# Side-chain replacements in a minibinder against a DUF2203 family protein

The site on this DUF2203 family protein, from a Dehalococcoidia bacterium, posed a problem of mixed chemistry. Leucines and isoleucines lay among acidic and basic side chains, so a binder had to cover nonpolar surface while accommodating charges of both signs.

Target sequence: MTSRQFTMDEAFSYLAWLEERFLIIDRTTNSLENVLLTMEGLKSKSRSNGYSAIDAKMKKAEEDEKRLRSDLEETIKAINDEQIIIRDIKLGLVDFPFLWGEREVFLCWKKGEHSIQFWHNTDEGFASRKRI

Starting minibinder, 77 residues: NPEALRRRVSTEAAVEAVEPFSRLAVTARRLKVVPFTEEEKEEIRRSLHDMVEFYRDNGLNTDPPIALRDEILRLLQ

The predicted pose of the binder on its target:
Amino acid sequence: MTSRQFTMDEAFSYLAWLEERFLIIDRTTNSLENVLLTMEGLKSKSRSNGYSAIDAKMKKAEEDEKRLRSDLEETIKAINDEQIIIRDIKLGLVDFPFLWGEREVFLCWKKGEHSIQFWHNTDEGFASRKRI
Amino acid sequence: NPEALRRRVSTEAAVEAVEPFSRLAVTARRLKVVPFTEEEKEEIRRSLHDMVEFYRDNGLNTDPPIALRDEILRLLQ
């Protein structure tokens, strides 16, 4: 149960890097949704006289899906390796473990927020966060 | 689940959560324009249940999958 405890300055220093990581996640997730939609469309068209062009498009889509999943994994791993807790990938919501005196809390940050302005207890979530 | 809120989200769980959400989001778009059989609707209900439980069991924020589930359940009526 030993985990990293961030100072306020440390947590703040990650915000620009997190913005870039969540931008990558958002782009990758959107691309994955588009690839899944393409694959569903190709399946509905692949009935009579299997065209090699359709087969090639399906193979490309499958390769893109695999690459996109790998890219997503790598990006999420980078955040987790810093021991920053991802709470919501789509909102870009993270918690930083923080020691307030002797009390363990989470500093709470969402993509788009310019600084760390919120916290909550370790048994609470985003909806219960309090302004610092 | 307070204990789930304290656990670190594994990289594997976070990545695994993206695909079912994305597939069901695509399904929600299709439900608005394409008819589905009762068997397909039942498979969708099972997938929604499994997605929400996966998020819950792995400490992920359940608000987004629950909102998607509720939207799809309305579309299935």

Every verdict on binding here came from a computed assessment of a predicted structure, and nothing was measured. Each variant was made from the baseline, the best design up to that point, and compared with it.

## Thr11Tyr

Thr11Tyr, in the binder's second helix, was predicted to be strongly deleterious. The threonine had rested against target Ile76 and Lys77 and hydrogen-bonded to Asn80. With tyrosine, the binder could not be placed reliably, which suggested that the ring was too large for this snug site.

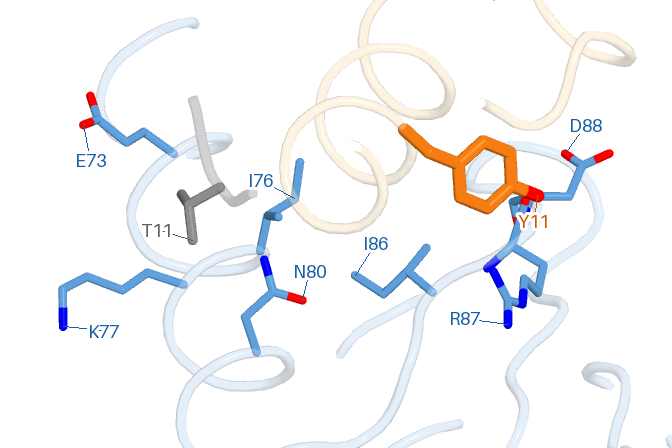
Thr11Tyr laid onto the earlier pose, with the old side chain gray, the new one orange and target residues, including Ile76, Lys77 and Asn80, blue. The close-ups each come from a single predicted structure, whose polar contacts are dashed; the text follows the consensus of the predictions, so the two can differ.

## Ala14Trp

The Ala14Trp variant was predicted to bind far worse. One turn along the same helix, alanine had touched target Ile76, whereas tryptophan yielded no dependable complex. A space suited to a methyl group probably could not admit an indole.

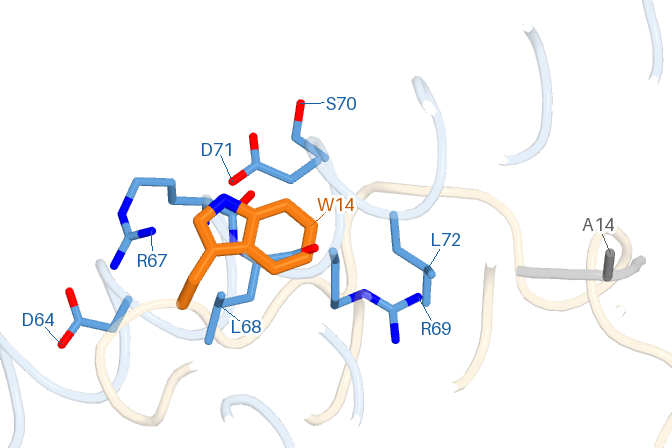
Ala14Trp laid onto the earlier pose, with target residues including Leu68, Arg69 and Leu72.

## Arg23Glu

Arg23Glu underperformed badly in silico. This second-helix arginine had only grazed target Leu36, yet reversing its charge left the binding mode uncertain. That light contact did not explain the loss, although repulsion from target Glu40 and Glu65 was a possibility.

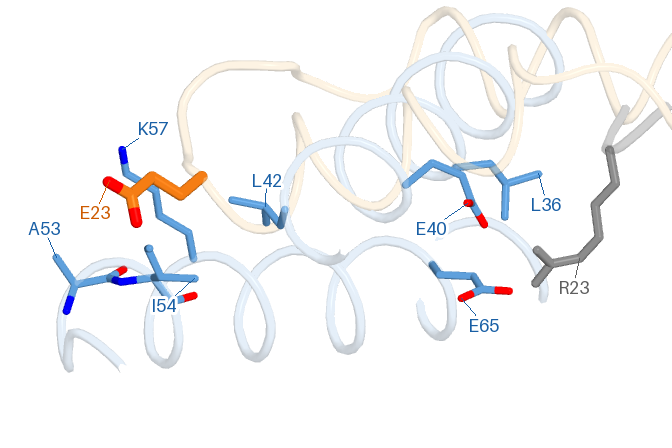
Arg23Glu laid onto the earlier pose, with target residues including Leu36, Glu40 and Glu65.

## Val9Leu

Val9Leu, in the loop before the second helix, was predicted to be highly deleterious. Valine had made a backbone hydrogen bond to target Asn80, and the variant had no trustworthy placement. Leucine offers the same backbone atoms, so valine's compact, beta-branched shape may have helped to position the loop.

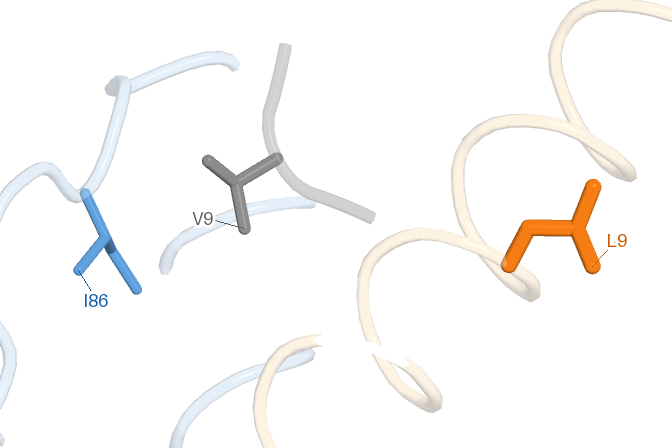
Val9Leu laid onto the earlier pose, with target Ile86.

## Val15Phe

With Val15Phe, the design was predicted to bind worse. Valine in the second helix had met target Glu73, and phenylalanine reached Arg69 and Leu72 as well. Elsewhere, binder Arg30 gained a salt bridge to target Glu40, but binder Arg8 lost its hydrogen bond and packing with target Gln83. The ring may have shifted the binder at the loop's expense.

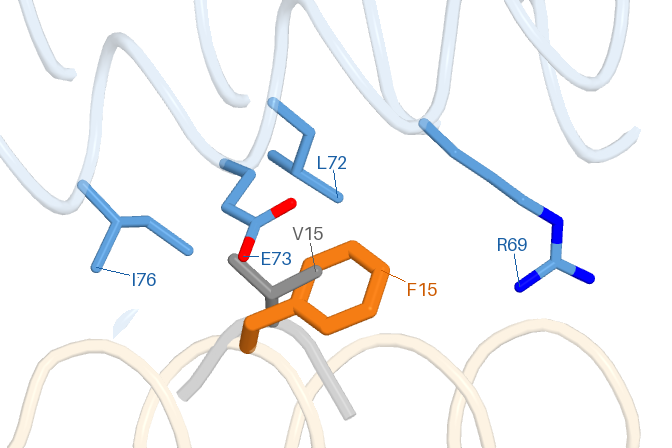
Val15Phe with target Arg69, Leu72, Glu73 and Ile76.

## Glu19Phe

Glu19Phe outperformed the starting design by a wide margin in silico and became the baseline. Midway along the second helix, glutamate had formed a salt bridge with target Arg69 but sat close to the like-charged Glu65. Phenylalanine lay against both and against target Leu32, while binder Val15, Ser22 and Val26 gained contacts with target Arg69, Leu32 and Glu33, respectively. Removing an awkwardly placed carboxylate may have let the helix settle more closely.

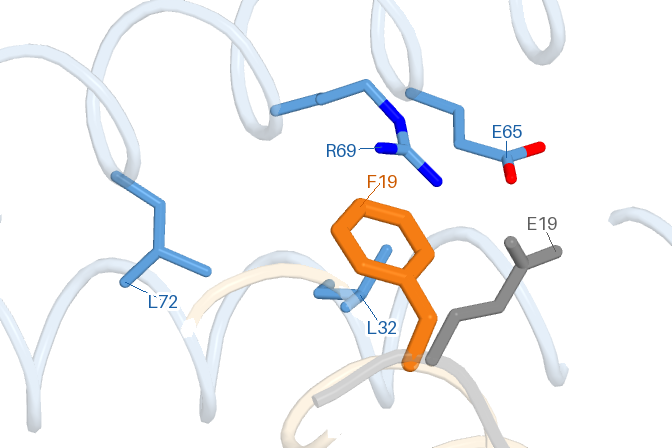
Glu19Phe with target Leu32, Glu65, Arg69 and Leu72.

## Leu60Lys

On the Phe19 baseline, Leu60Lys was predicted to be severely deleterious. This loop leucine had leaned on target Arg87, and lysine gave no reliable bound arrangement. Putting a positive charge beside the arginine, in place of nonpolar packing, was a plausible cause.

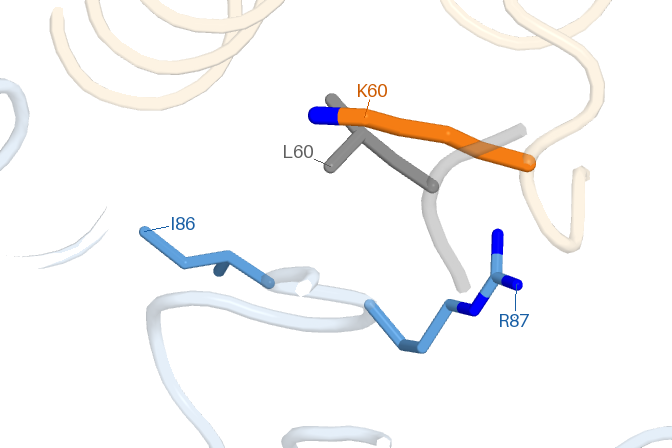
Leu60Lys with target Ile86 and Arg87.

## Pro2Ala

Pro2Ala was predicted to be neutral and was not kept. In the first helix, proline had skimmed target Asp123, and alanine made fuller contact with it. This peripheral packing apparently counted for little.

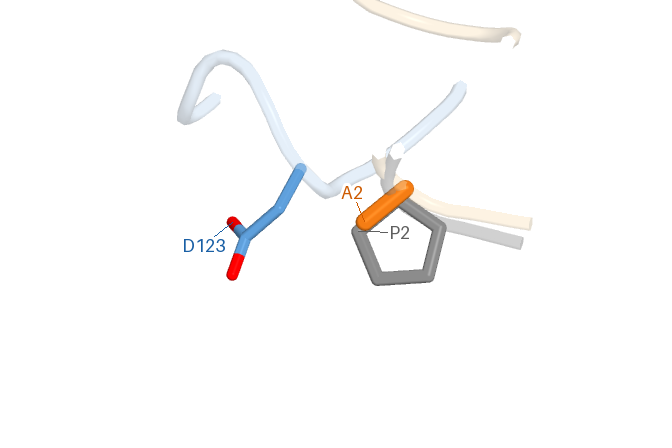
Pro2Ala with target Asp123.

## Ser22Ala

The Ser22Ala variant matched the baseline in silico, so serine stayed. Both side chains touched target Leu32 from the second helix, suggesting that the hydroxyl was dispensable.

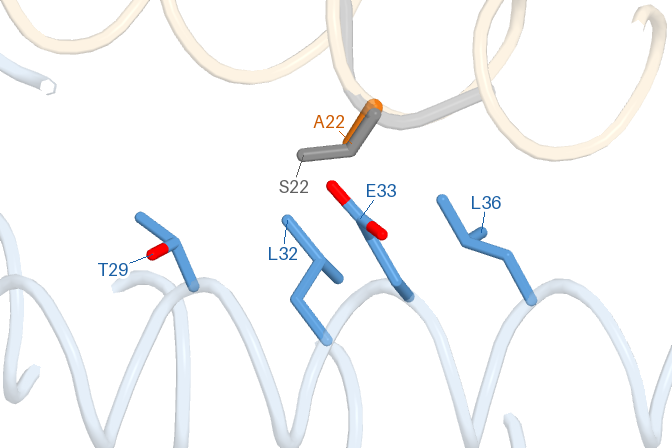
Ser22Ala with target Thr29, Leu32, Glu33 and Leu36.

## Arg8Glu

Arg8Glu left predicted binding about the same and was not adopted. The loop arginine had contacted target Gln83 and hydrogen-bonded to its backbone, whereas glutamate merely brushed target Thr2. The Gln83 contacts therefore seemed expendable, and their loss alone was unlikely to explain Val15Phe.

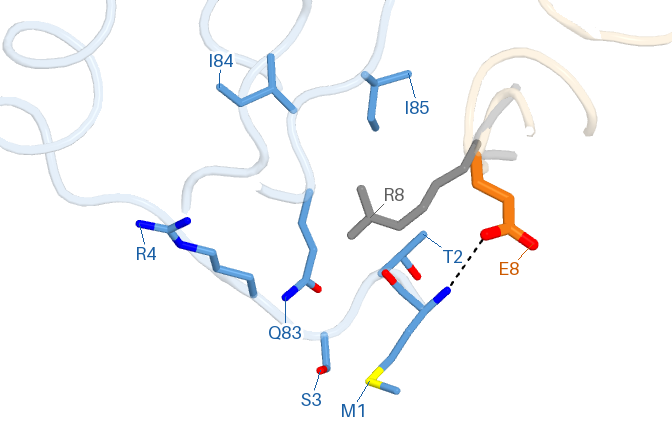
Arg8Glu with target residues including Thr2, Gln83 and Ile85.

## Arg23Ile

Arg23Ile was predicted to be deleterious. Both side chains rested on target Leu36, but binder Val15 lost its contact with target Arg69. Together with Arg23Glu, this suggested that arginine's length or positive charge supplied something that nonpolar contact could not.

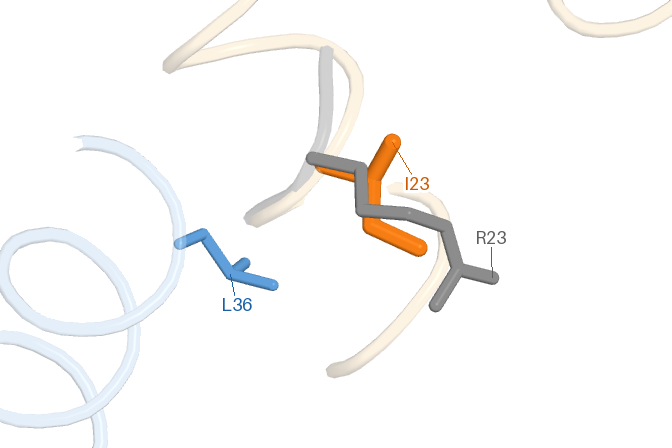
Arg23Ile with target Leu36.

## Pro20Phe

The Pro20Phe variant was predicted to bind better, and Phe20 joined Phe19 in the baseline. Neither proline nor phenylalanine here kept a steady contact with the target. Elsewhere, binder Arg8 moved its packing from target Gln83 to Ile85, and binder Leu60 gained target Ile86. Binder Phe21 lost target Lys90, while binder Arg23 approached the like-charged target Arg69.

The benefit was presumably indirect. Proline lacks the amide hydrogen needed for regular helical bonding, so replacing it may have changed how the second helix sat.

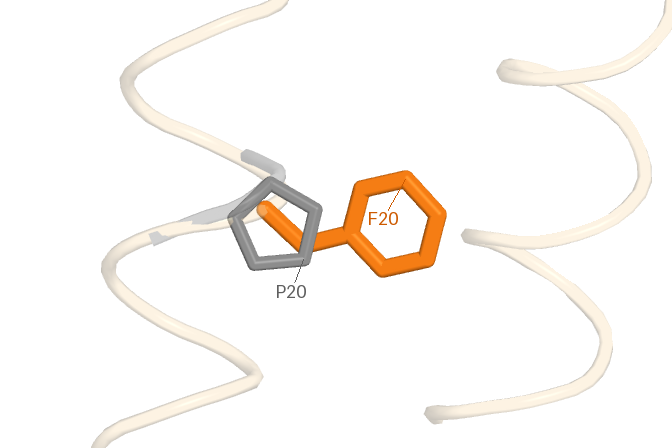
Pro20Phe, with no target residue near enough to be drawn.

## Leu60Tyr

Leu60Tyr underperformed the new baseline in silico. Leucine had contacted target Ile86 and Arg87, while tyrosine met Arg87 and Ile89. Binder Arg7 lost its backbone hydrogen bond to target Arg87, and binder Arg8 let go of target Gln83 and Ile85. Considered with Leu60Lys, the result suggested that a moderately sized aliphatic side chain best fitted this target strand.

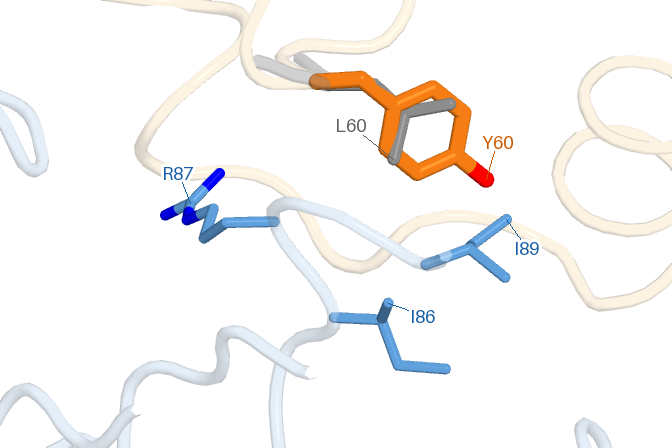
Leu60Tyr with target Ile86, Arg87 and Ile89.

## Pro64Arg

Pro64Arg, in the fourth helix, was predicted to be neutral and was set aside. Proline had lightly touched target Asp88, and arginine reached Lys90 instead. Binder Phe19 and Leu60 lost contact with target Leu72 and Ile86, respectively, perhaps offsetting any gain.

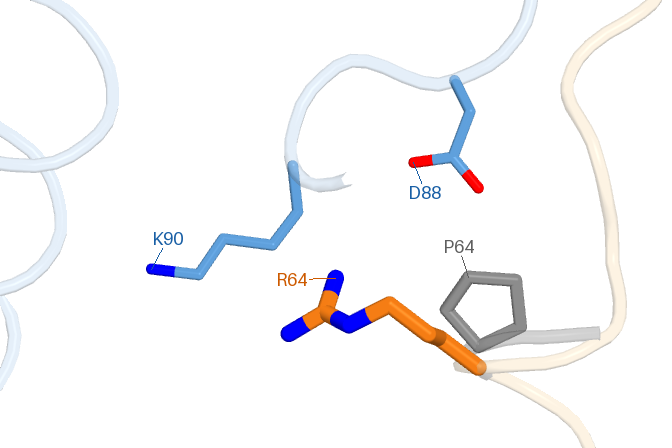
Pro64Arg with target Asp88 and Lys90.

## Phe19Asp

Phe19Asp performed about as well as the baseline in silico, and phenylalanine was retained. The ring had covered target Leu32, Glu65, Arg69 and Leu72. Aspartate restored both the salt bridge to Arg69 and the proximity to negatively charged Glu65. Binder Ser22 lost target Leu32, but binder Arg23 was no longer close to target Arg69.

Thus neither aromatic packing nor charge removal fully explained the earlier gain from Glu19Phe. The shorter acid may have fitted better than glutamate, or Phe20 may have made the position more tolerant.

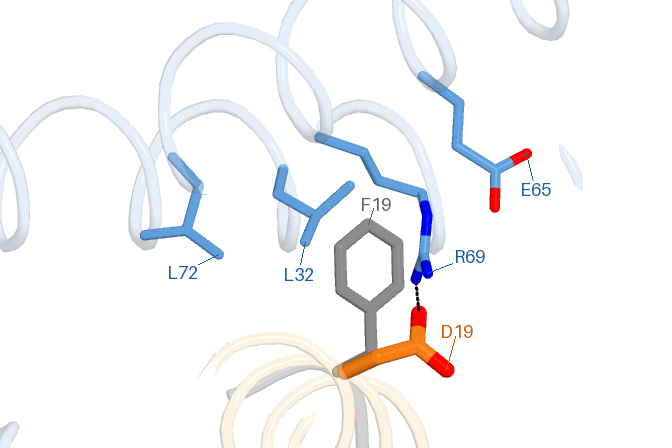
Phe19Asp with target Leu32, Glu65, Arg69 and Leu72.

## Asn61Thr

The loop replacement Asn61Thr was predicted to be neutral and was not carried forward. Threonine preserved asparagine's backbone pairing with target Arg87 and its hydrogen bond and packing with Asp88. Added packing and hydrogen bonding to Arg87 brought no evident advantage.

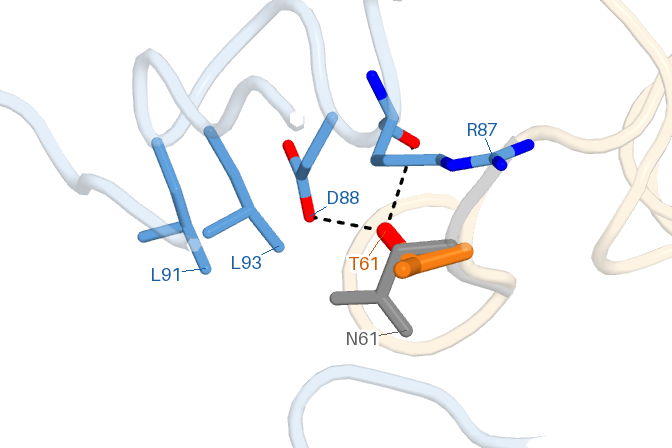
Asn61Thr with target Arg87, Asp88, Leu91 and Leu93.

## Ala4Gln

Predicted binding was essentially unchanged by Ala4Gln, so the baseline stood. Alanine in the first helix had made glancing contact with target Arg87, and glutamine found no lasting partner, as might be expected at an interface edge.

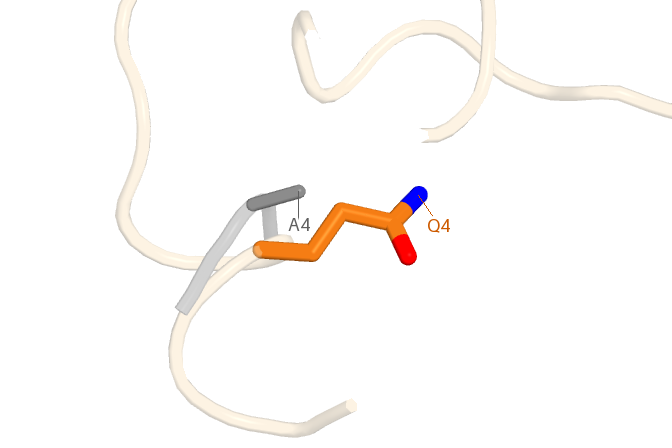
Ala4Gln, with no target residue near enough to be drawn.

## Arg29Glu

Arg29Glu came out level with the baseline in silico and was not kept. In this baseline, the second-helix arginine only skirted target Asn34 and Leu37, and glutamate made no persistent contact. Charge seemed to matter little here.

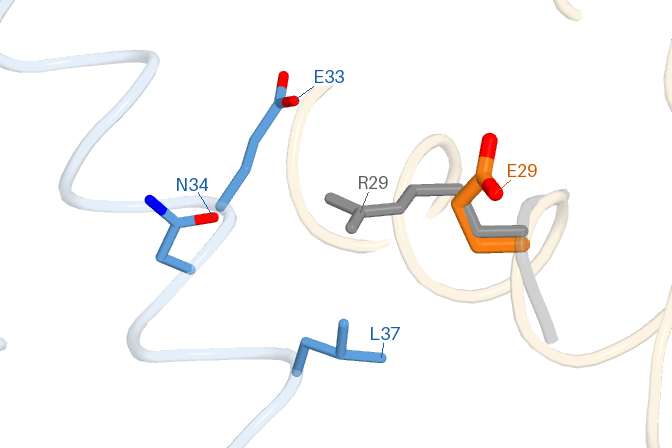
Arg29Glu with target Glu33, Asn34 and Leu37.

## The resulting design

The best design carried Glu19Phe and Pro20Phe and was predicted to bind far better than the start, with a confidently modelled interface.

Final sequence: NPEALRRRVSTEAAVEAVFFFSRLAVTARRLKVVPFTEEEKEEIRRSLHDMVEFYRDNGLNTDPPIALRDEILRLLQ

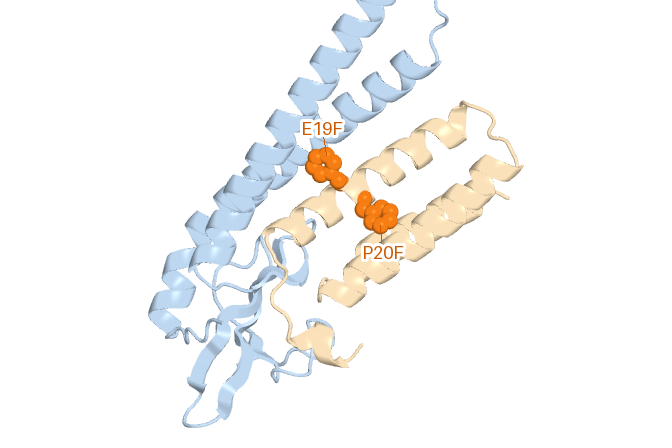
The whole final complex, with the target pale blue, the binder pale orange and the Glu19Phe and Pro20Phe side chains as orange spheres.

## What the predictions favored

The binder's second helix carried much of the modelled interface. Near target Ile76 and Asn80, the predictions favored compact side chains at binder Val9, Thr11, Ala14 and Val15. Further along, they favored phenylalanine over proline at position 20 and arginine at 23, which formed a salt bridge with target Glu65 in the final model. At position 19, phenylalanine was preferred to glutamate, although aspartate did about as well once Phe20 was present.

The target strand around Arg87 provided another anchor, through backbone hydrogen bonds with binder Leu5, Arg7 and Asn61 and packing from Leu60. Position 61 accepted either asparagine or threonine, and binder positions 2, 4, 8, 22, 29 and 64 each tolerated the replacement tried. The predictions argued against added bulk at 9, 11, 14 and 15, against giving up Arg23, and against a positive or bulky aromatic side chain at 60.